# Designing a nanobody against an EFTu/EF1A C-terminal domain protein

The target is a translation elongation factor EFTu/EF1A C-terminal domain-containing protein, possibly just one domain of it.

Target sequence: MQQGGKKTIPINIKYYVITQPMKGKSGDISSWSLVLNVQRCELLEPDQRVGFGKAYFLVEDAPSFLLKKGFTMNIYEGSKLVGKAEVL

Starting nanobody, numbered sequentially along the chain: QVQLVESGGGLVQAGDSLRLSCAASGRTDSAFAMGWFRQALGKEREFVAVIAWDNGITYYTDSVKGRFTISRDNAKNTVYLQMNSLKPEDTAVYYCARIELAPGRRLNRAEYYDYWGQGTQVTVSS

Modelled complex:
Amino acid sequence: MQQGGKKTIPINIKYYVITQPMKGKSGDISSWSLVLNVQRCELLEPDQRVGFGKAYFLVEDAPSFLLKKGFTMNIYEGSKLVGKAEVL
Amino acid sequence: QVQLVESGGGLVQAGDSLRLSCAASGRTDSAFAMGWFRQALGKEREFVAVIAWDNGITYYTDSVKGRFTISRDNAKNTVYLQMNSLKPEDTAVYYCARIELAPGRRLNRAEYYDYWGQGTQVTVSS
Repeated sequence: MQQGGKKTIPINIKYYVITQPMKGKSGDISSWSLVLNVQRCELLEPDQRVGFGKAYFLVEDAPSFLLKKGFTMNIYEGSKLVGKAEVL
Repeated sequence: QVQLVESGGGLVQAGDSLRLSCAASGRTDSAFAMGWFRQALGKEREFVAVIAWDNGITYYTDSVKGRFTISRDNAKNTVYLQMNSLKPEDTAVYYCARIELAPGRRLNRAEYYDYWGQGTQVTVSS
């Protein structure tokens, strides 16, 4: 799973973010806690980085069934949009 | 410090369309969504539709899918609900609401919303 658009990306440490609103397993609509572990980072453009690594949702109701190849979602630190993630 | 003002309600016939507007003032910088709820006489306030502000993703209650469309105009700080093919069971006071996004806050549940409008009556006669 990758994260793009962020100028600095934490590497080899748990990085806690929240997702855009998504419907969970129970049918409730929420933003979900997502844990990222970015293992390497590449420079796509002079001011754009992409990180590669693993991710998982923190809670069981979160819609892990949506994490299929090609799925994209906005990710946030609190209230601030920090990037977009894509499942590889 | 967010104020929400609904407009566009009224009395219409079954099969008609209405467009509700909700103008917001006093913005914050937090990530948020805007939604519509409705409350029929003697019933609980129920979820109708919600739109996430920054990417426009939408969700609807099943009974309005295909008939209602929620949208937003970022420049005007306004959310809309286009209601087509109205039915008598759509009769209710419609409320605009805003929710700050955070884990555990359910966008389809009224108790999690931070700001509410005064409501606008929609009456659909048969």

Every structure here, and every verdict on whether binding rises, falls or holds, is computed rather than measured.

## Step 1

In the starting design, our first template, Asn108 of CDR3 hydrogen-bonds to the target's Asp28 and Ile29 backbone, while the binder's Ser30 and Gly104 only graze the target. What follows from Ser30 to Tyr, Gly104 to Ser and Asn108 to Tyr?

The modelled interface deteriorates. Tyr108 rests against Ile29 but makes neither hydrogen bond, a plausible cost, though the three substitutions cannot be separated.

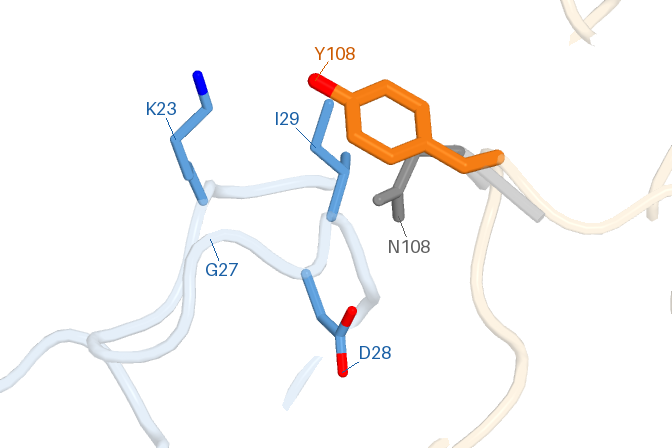
Asn108 to Tyr near target Asp28 and Ile29, with the old side chain gray, the new one orange and target residues blue. The close-ups each come from a single predicted structure, whose polar contacts are dashed; the discussion ignores those that don't recur across predictions.

## Step 2

The binder's Asp29 brushes target Ser79, and Asp54 in CDR2 hydrogen-bonds to target Tyr76. Its Tyr59 lies across the target's Met22, Lys23 and Ile29 and bonds to the Pro21 backbone. How do Asp29 to Thr, Asp54 to Tyr and Tyr59 to Leu fare?

This is a far poorer predicted binder. No reliable placement emerges, so contacts cannot identify the cause.

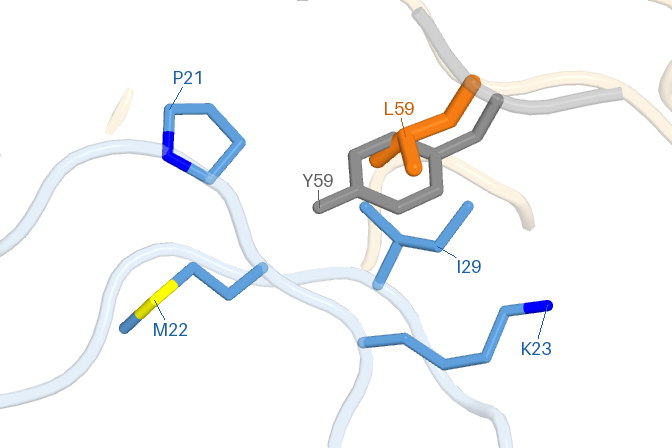
Tyr59 to Leu beside target Pro21, Met22, Lys23 and Ile29.

## Step 3

What if Tyr59 to Asn is the only substitution, replacing that broad ring with a short amide?

The calculation disfavors it. Asn59 retains only target Ile29, and the binder's Ala31 loses its hold on target Tyr76 and Ser79. Asparagine is probably too short to cover the surface and reach the Pro21 backbone.

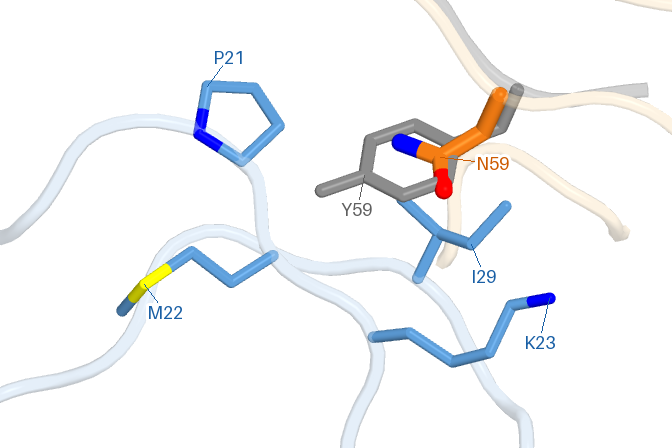
Tyr59 to Asn with target Pro21, Met22, Lys23 and Ile29.

## Step 4

Arg109 in CDR3 forms a salt bridge with target Asp28. Does Arg109 to Lys matter?

Predicted binding is essentially unchanged, and the template stays. Lys109 scarcely reaches Asp28, so this bridge seems dispensable, perhaps because the binder's Arg106 supplies another.

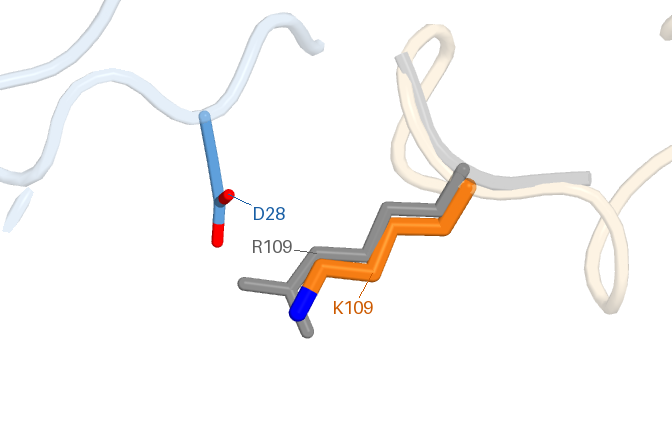
Arg109 to Lys near target Asp28.

## Step 5

The binder's Arg106 and Asn108 both engage target Asp28, and its Ala52 sits against target Pro21. What comes of Ala52 to Asp, Gly104 to Ser, Arg106 to Glu and Asn108 to Val?

The design is strongly disfavored, with no trustworthy model of the complex. Glu106 might repel Asp28, and Asp52 might bury a charge against proline, but neither is tested alone.

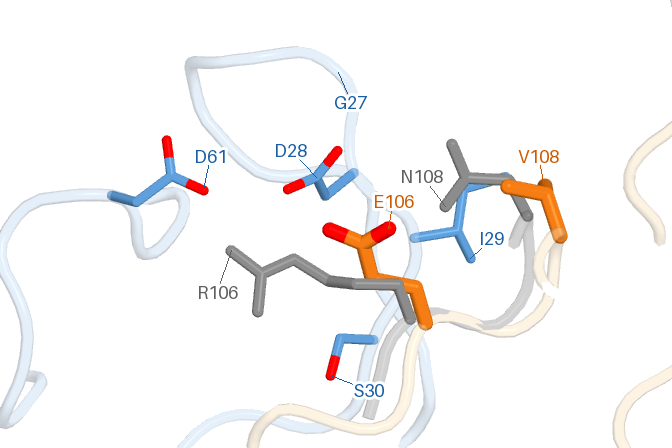
Arg106 to Glu and Asn108 to Val near target Asp28, Ile29 and Ser30.

## Step 6

Asn55 in CDR2 hydrogen-bonds to target Gln20. What does Asn55 to Val do?

The modelled interface improves, and this becomes the template. Val55 nestles against target Asn74 and Leu81, although the binder's Asp54 loses its bond to target Tyr76. Nonpolar contact here apparently outweighs exposed hydrogen bonds, which water can replace.

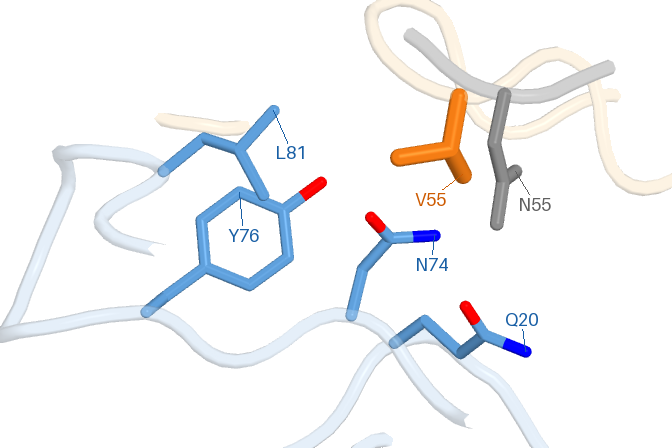
Asn55 to Val among target Gln20, Asn74, Tyr76 and Leu81.

## Step 7

Beside Val55, the binder's Ile57 now leans on target Gln20. Its Asp29 makes a backbone-mediated bond with target Ser79, and its Ala102 skims the surface. What about Asp29 to Gly, Val55 to Thr, Ile57 to Val and Ala102 to Ser?

The result is a poorer predicted binder. Thr55 leaves Asn74 and Leu81 for Gln20, Val57 hardly reaches Gln20, and Gly29 has no stable partner. Reduced nonpolar contact may contribute.

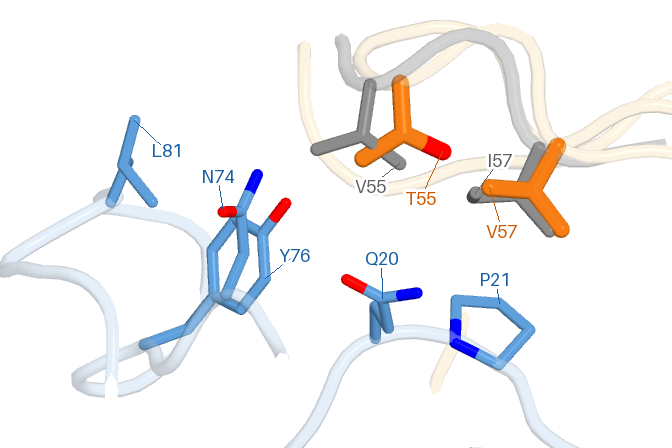
Val55 to Thr and Ile57 to Val near target Gln20, Asn74 and Leu81.

## Step 8

Binder residues Tyr59 and Asn108 both touch target Ile29, while Gly104 grazes target Ser30 and Ser31. How does the calculation treat Tyr59 to Asn, Gly104 to Asp and Asn108 to Pro?

It disfavors them. Asp104 gains hydrogen bonds to target Ser31 and Ser33, but Asn59 lets go of Pro21 and Met22, and Pro108 forms none of asparagine's bonds. The losses seem to exceed the gain.

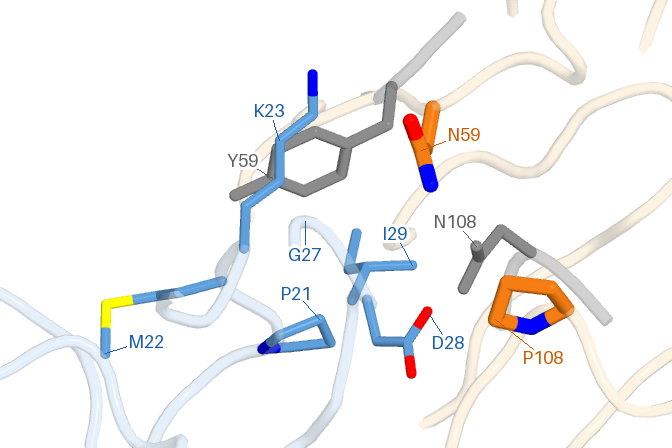
Tyr59 to Asn and Asn108 to Pro near target Pro21, Met22, Asp28 and Ile29.

## Step 9

The binder's Phe32 has no consistent partner, and its Asp54 only brushes target Tyr76, next to the packed Val55 and Ile57. Where do Phe32 to Tyr, Asp54 to Ile, Val55 to Thr and Ile57 to Val lead?

The modelled interface deteriorates. Tyr32 and Ile54 add little, Thr55 keeps target Asn74 but not Leu81, and Val57 loosens from Gln20. The parallel with step 7 casts suspicion on the shared pair.

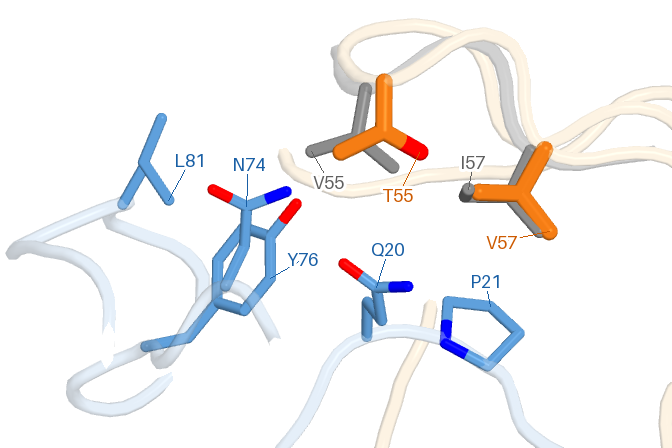
Val55 to Thr and Ile57 to Val beside target Gln20, Asn74 and Leu81.

## Step 10

In CDR3, Leu107 contacts target Pro21 and Ile29, pairing backbones with the latter. Pro103 touches target Ile18, which Ala102 just grazes. What happens with Ala102 to Gly, Pro103 to Asp and Leu107 to Tyr?

We get a better predicted binder and a new template. Tyr107 preserves leucine's contacts, extends over target Ser30 and Ser31, and hydrogen-bonds to Ser31. Asp103 bonds to target Ser33. A ring with a polar tip plausibly suits a proline flanked by serines, though the gain belongs to the trio.

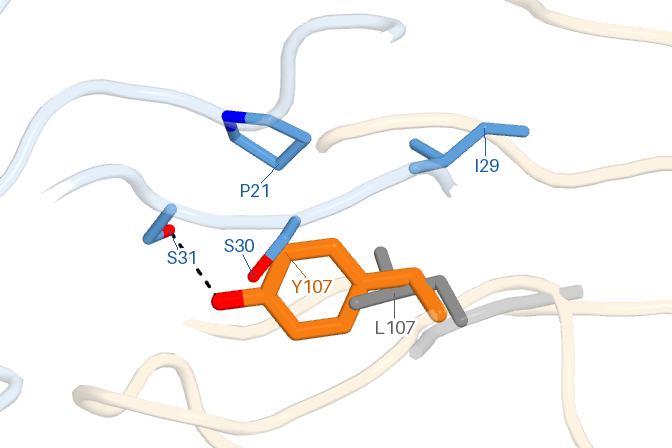
Leu107 to Tyr with target Pro21, Ile29, Ser30 and Ser31.

## Step 11

The binder's Ser30 now hydrogen-bonds to target Ser79, while Tyr59 and Arg109 keep their original partners. What is the effect of Ser30 to Asp, Tyr59 to Gly and Arg109 to Tyr?

The combination is disfavored. Asp30 gains a salt bridge with target Lys80 and Tyr109 bonds to Asp28, but Gly59 abandons nearly everything the ring covered, probably the larger effect.

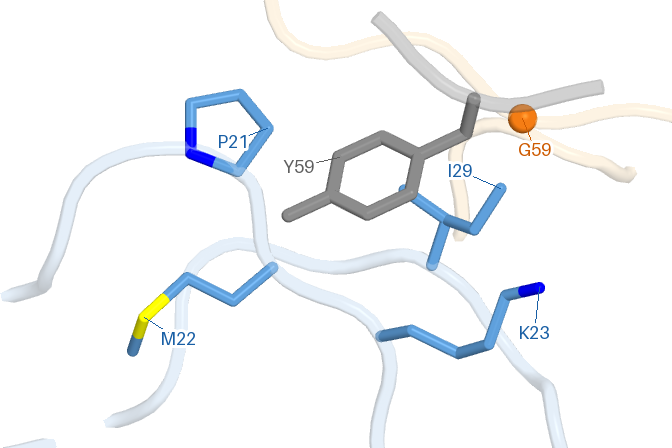
Tyr59 to Gly beside target Pro21, Met22, Lys23 and Ile29.

## Step 12

The binder's Ala52 and Tyr59 both meet target Pro21, and the backbone of its Arg105 bonds to target Ser30. What should we expect from Ala52 to Leu, Tyr59 to Gly and Arg105 to Phe?

The modelled interface deteriorates sharply, leaving no dependable binding orientation. Leucine may crowd Pro21, compounding the loss of tyrosine, but that is conjecture.

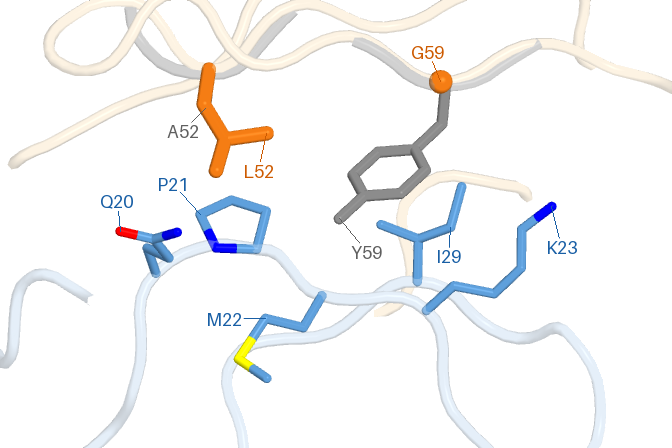
Tyr59 to Gly and Ala52 to Leu, laid onto the template's pose, near target Pro21, Met22, Lys23 and Ile29.

## Step 13

Leu101 in CDR3 lies against target Pro21 and Tyr76, and Gly102 skims target Ile18 and Ser31. How do Leu101 to Trp, Gly102 to Thr and Arg105 to Lys compare?

They make a poorer predicted binder. Trp101 keeps both partners and bonds to Ser31, and Lys105 retains the backbone bond to target Ser30. However, the binder's Ala31 detaches from target Tyr76 and Ser79, perhaps displaced by the added bulk.

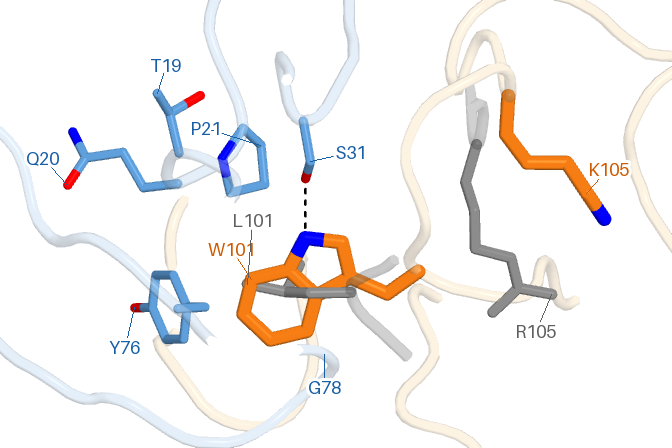
Leu101 to Trp and Arg105 to Lys near target Pro21, Ser31 and Tyr76.

## Step 14

The binder's Gly104 still only grazes target Ser30 and Ser31. What does Gly104 to Asp do alone?

The calculation is indifferent, so glycine stays. Asp104 finds no lasting partner, suggesting that its bonds in step 8 depended on that design's context.

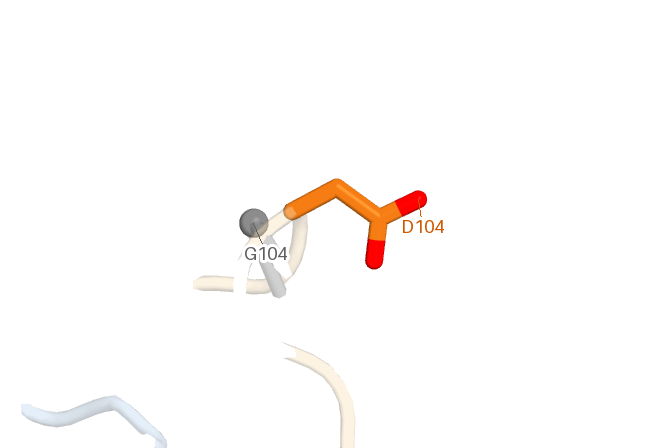
Gly104 to Asp, with no target residue close enough to draw.

## Step 15

Return to the binder's Leu101, on target Pro21 and Tyr76, its lightly engaged Gly102, and Arg106, on target Asp28 and Ser30. What follows from Leu101 to Asp, Gly102 to Asn and Arg106 to Lys?

The modelled interface deteriorates. Asn102 adds hydrogen bonds and Lys106 keeps the salt bridge, but Asp101 leaves both rings, and the binder's Ala31 again loses its backbone bond to target Ser79. A carboxylate probably suits those rings poorly.

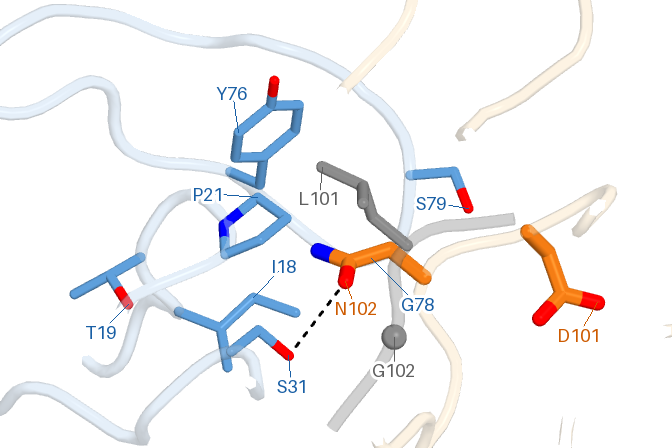
Gly102 to Asn and Leu101 to Asp near target Pro21, Ser31, Tyr76 and Ser79.

## Step 16

The binder's Asp103 touches target Ile18 and hydrogen-bonds to Ser33. Does Asp103 to Leu change anything?

Predicted binding holds level, and the template is retained. Leu103 keeps Ile18 without the bond, which hints that Asp103 was not essential to the gain in step 10.

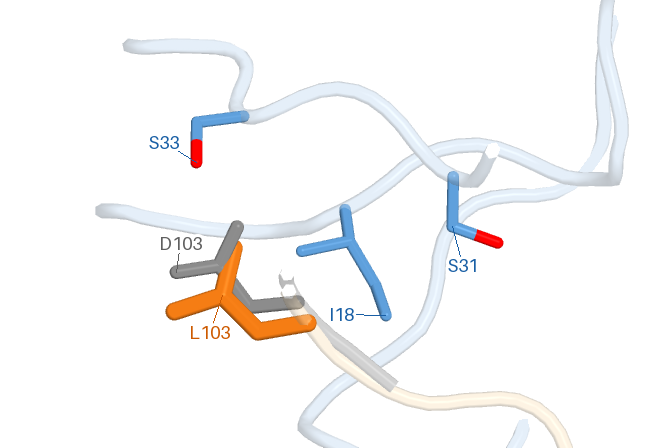
Asp103 to Leu with target Ile18, Ser31 and Ser33.

## Step 17

The binder's Val55 now touches target Gln20 and Asn74, its Ser30 bonds to target Ser79, and Leu101 and Asp103 sit as before. What comes of Ser30 to Thr, Val55 to Phe, Leu101 to Phe and Asp103 to Thr?

The calculation favors this design, and it becomes the template. Phe55 covers target Asn74 and Leu81, while Phe101 spans Pro21, Tyr76 and Ser79. Thr30 rests on Ser79, and Thr103 makes little contact. The two rings may fill the interface more fully, although neither is tested alone.

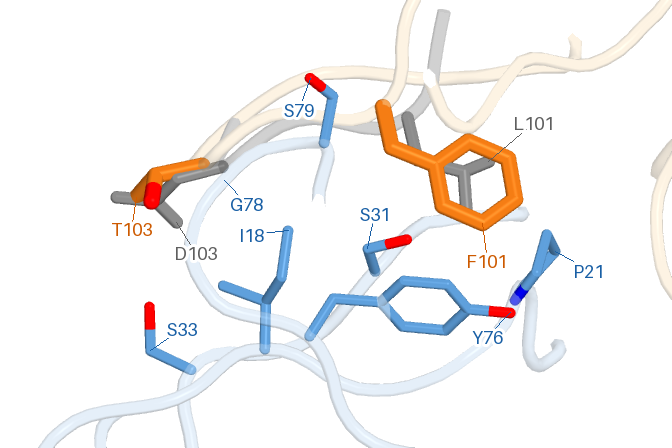
Leu101 to Phe and Asp103 to Thr near target Ile18, Pro21, Tyr76 and Ser79.

## What this target wants

The best design comes from step 17 and carries the substitutions of steps 6, 10 and 17, with threonine superseding Asp103 and phenylalanine superseding Val55. It is a far better predicted binder than the start, with a confidently modelled interface.

Final sequence: QVQLVESGGGLVQAGDSLRLSCAASGRTDTAFAMGWFRQALGKEREFVAVIAWDFGITYYTDSVKGRFTISRDNAKNTVYLQMNSLKPEDTAVYYCARIEFGTGRRYNRAEYYDYWGQGTQVTVSS

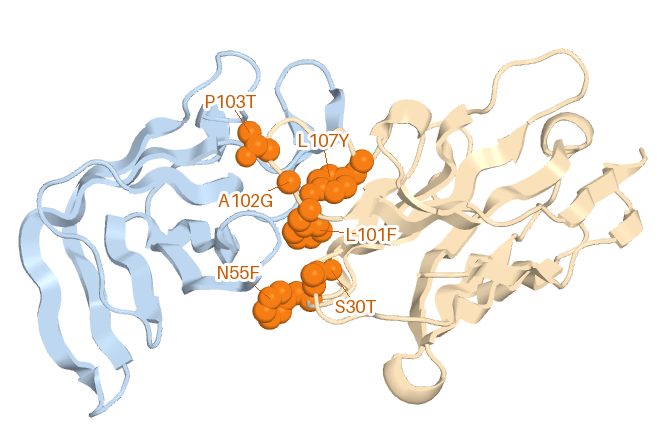
The final complex, with the target pale blue, the binder pale orange and side chains that differ from the start as orange spheres.

The predictions favor rings around the target's Pro21: binder Tyr59 and Tyr107, which also reach Ile29 and add hydrogen bonds, and Phe101, which reaches Tyr76. Binder position 55 appears to want a nonpolar side chain against target Asn74 and Leu81, with Ile57 beside it on Gln20. Facing target Asp28, the favored designs keep a positive Arg106 and a hydrogen-bonding Asn108. They also preserve backbone bonds from binder Ala31 to target Ser79 and from binder residue 107 to target Ile29. Binder positions 103, 104 and 109 tolerate the single substitutions tried.

The clearest thing to avoid is shrinking Tyr59. On the weaker evidence of combined substitutions, the predictions also discourage enlarging Ala52, replacing Asn108, placing an acid at 101 or 106, and giving up close packing for extra hydrogen bonds.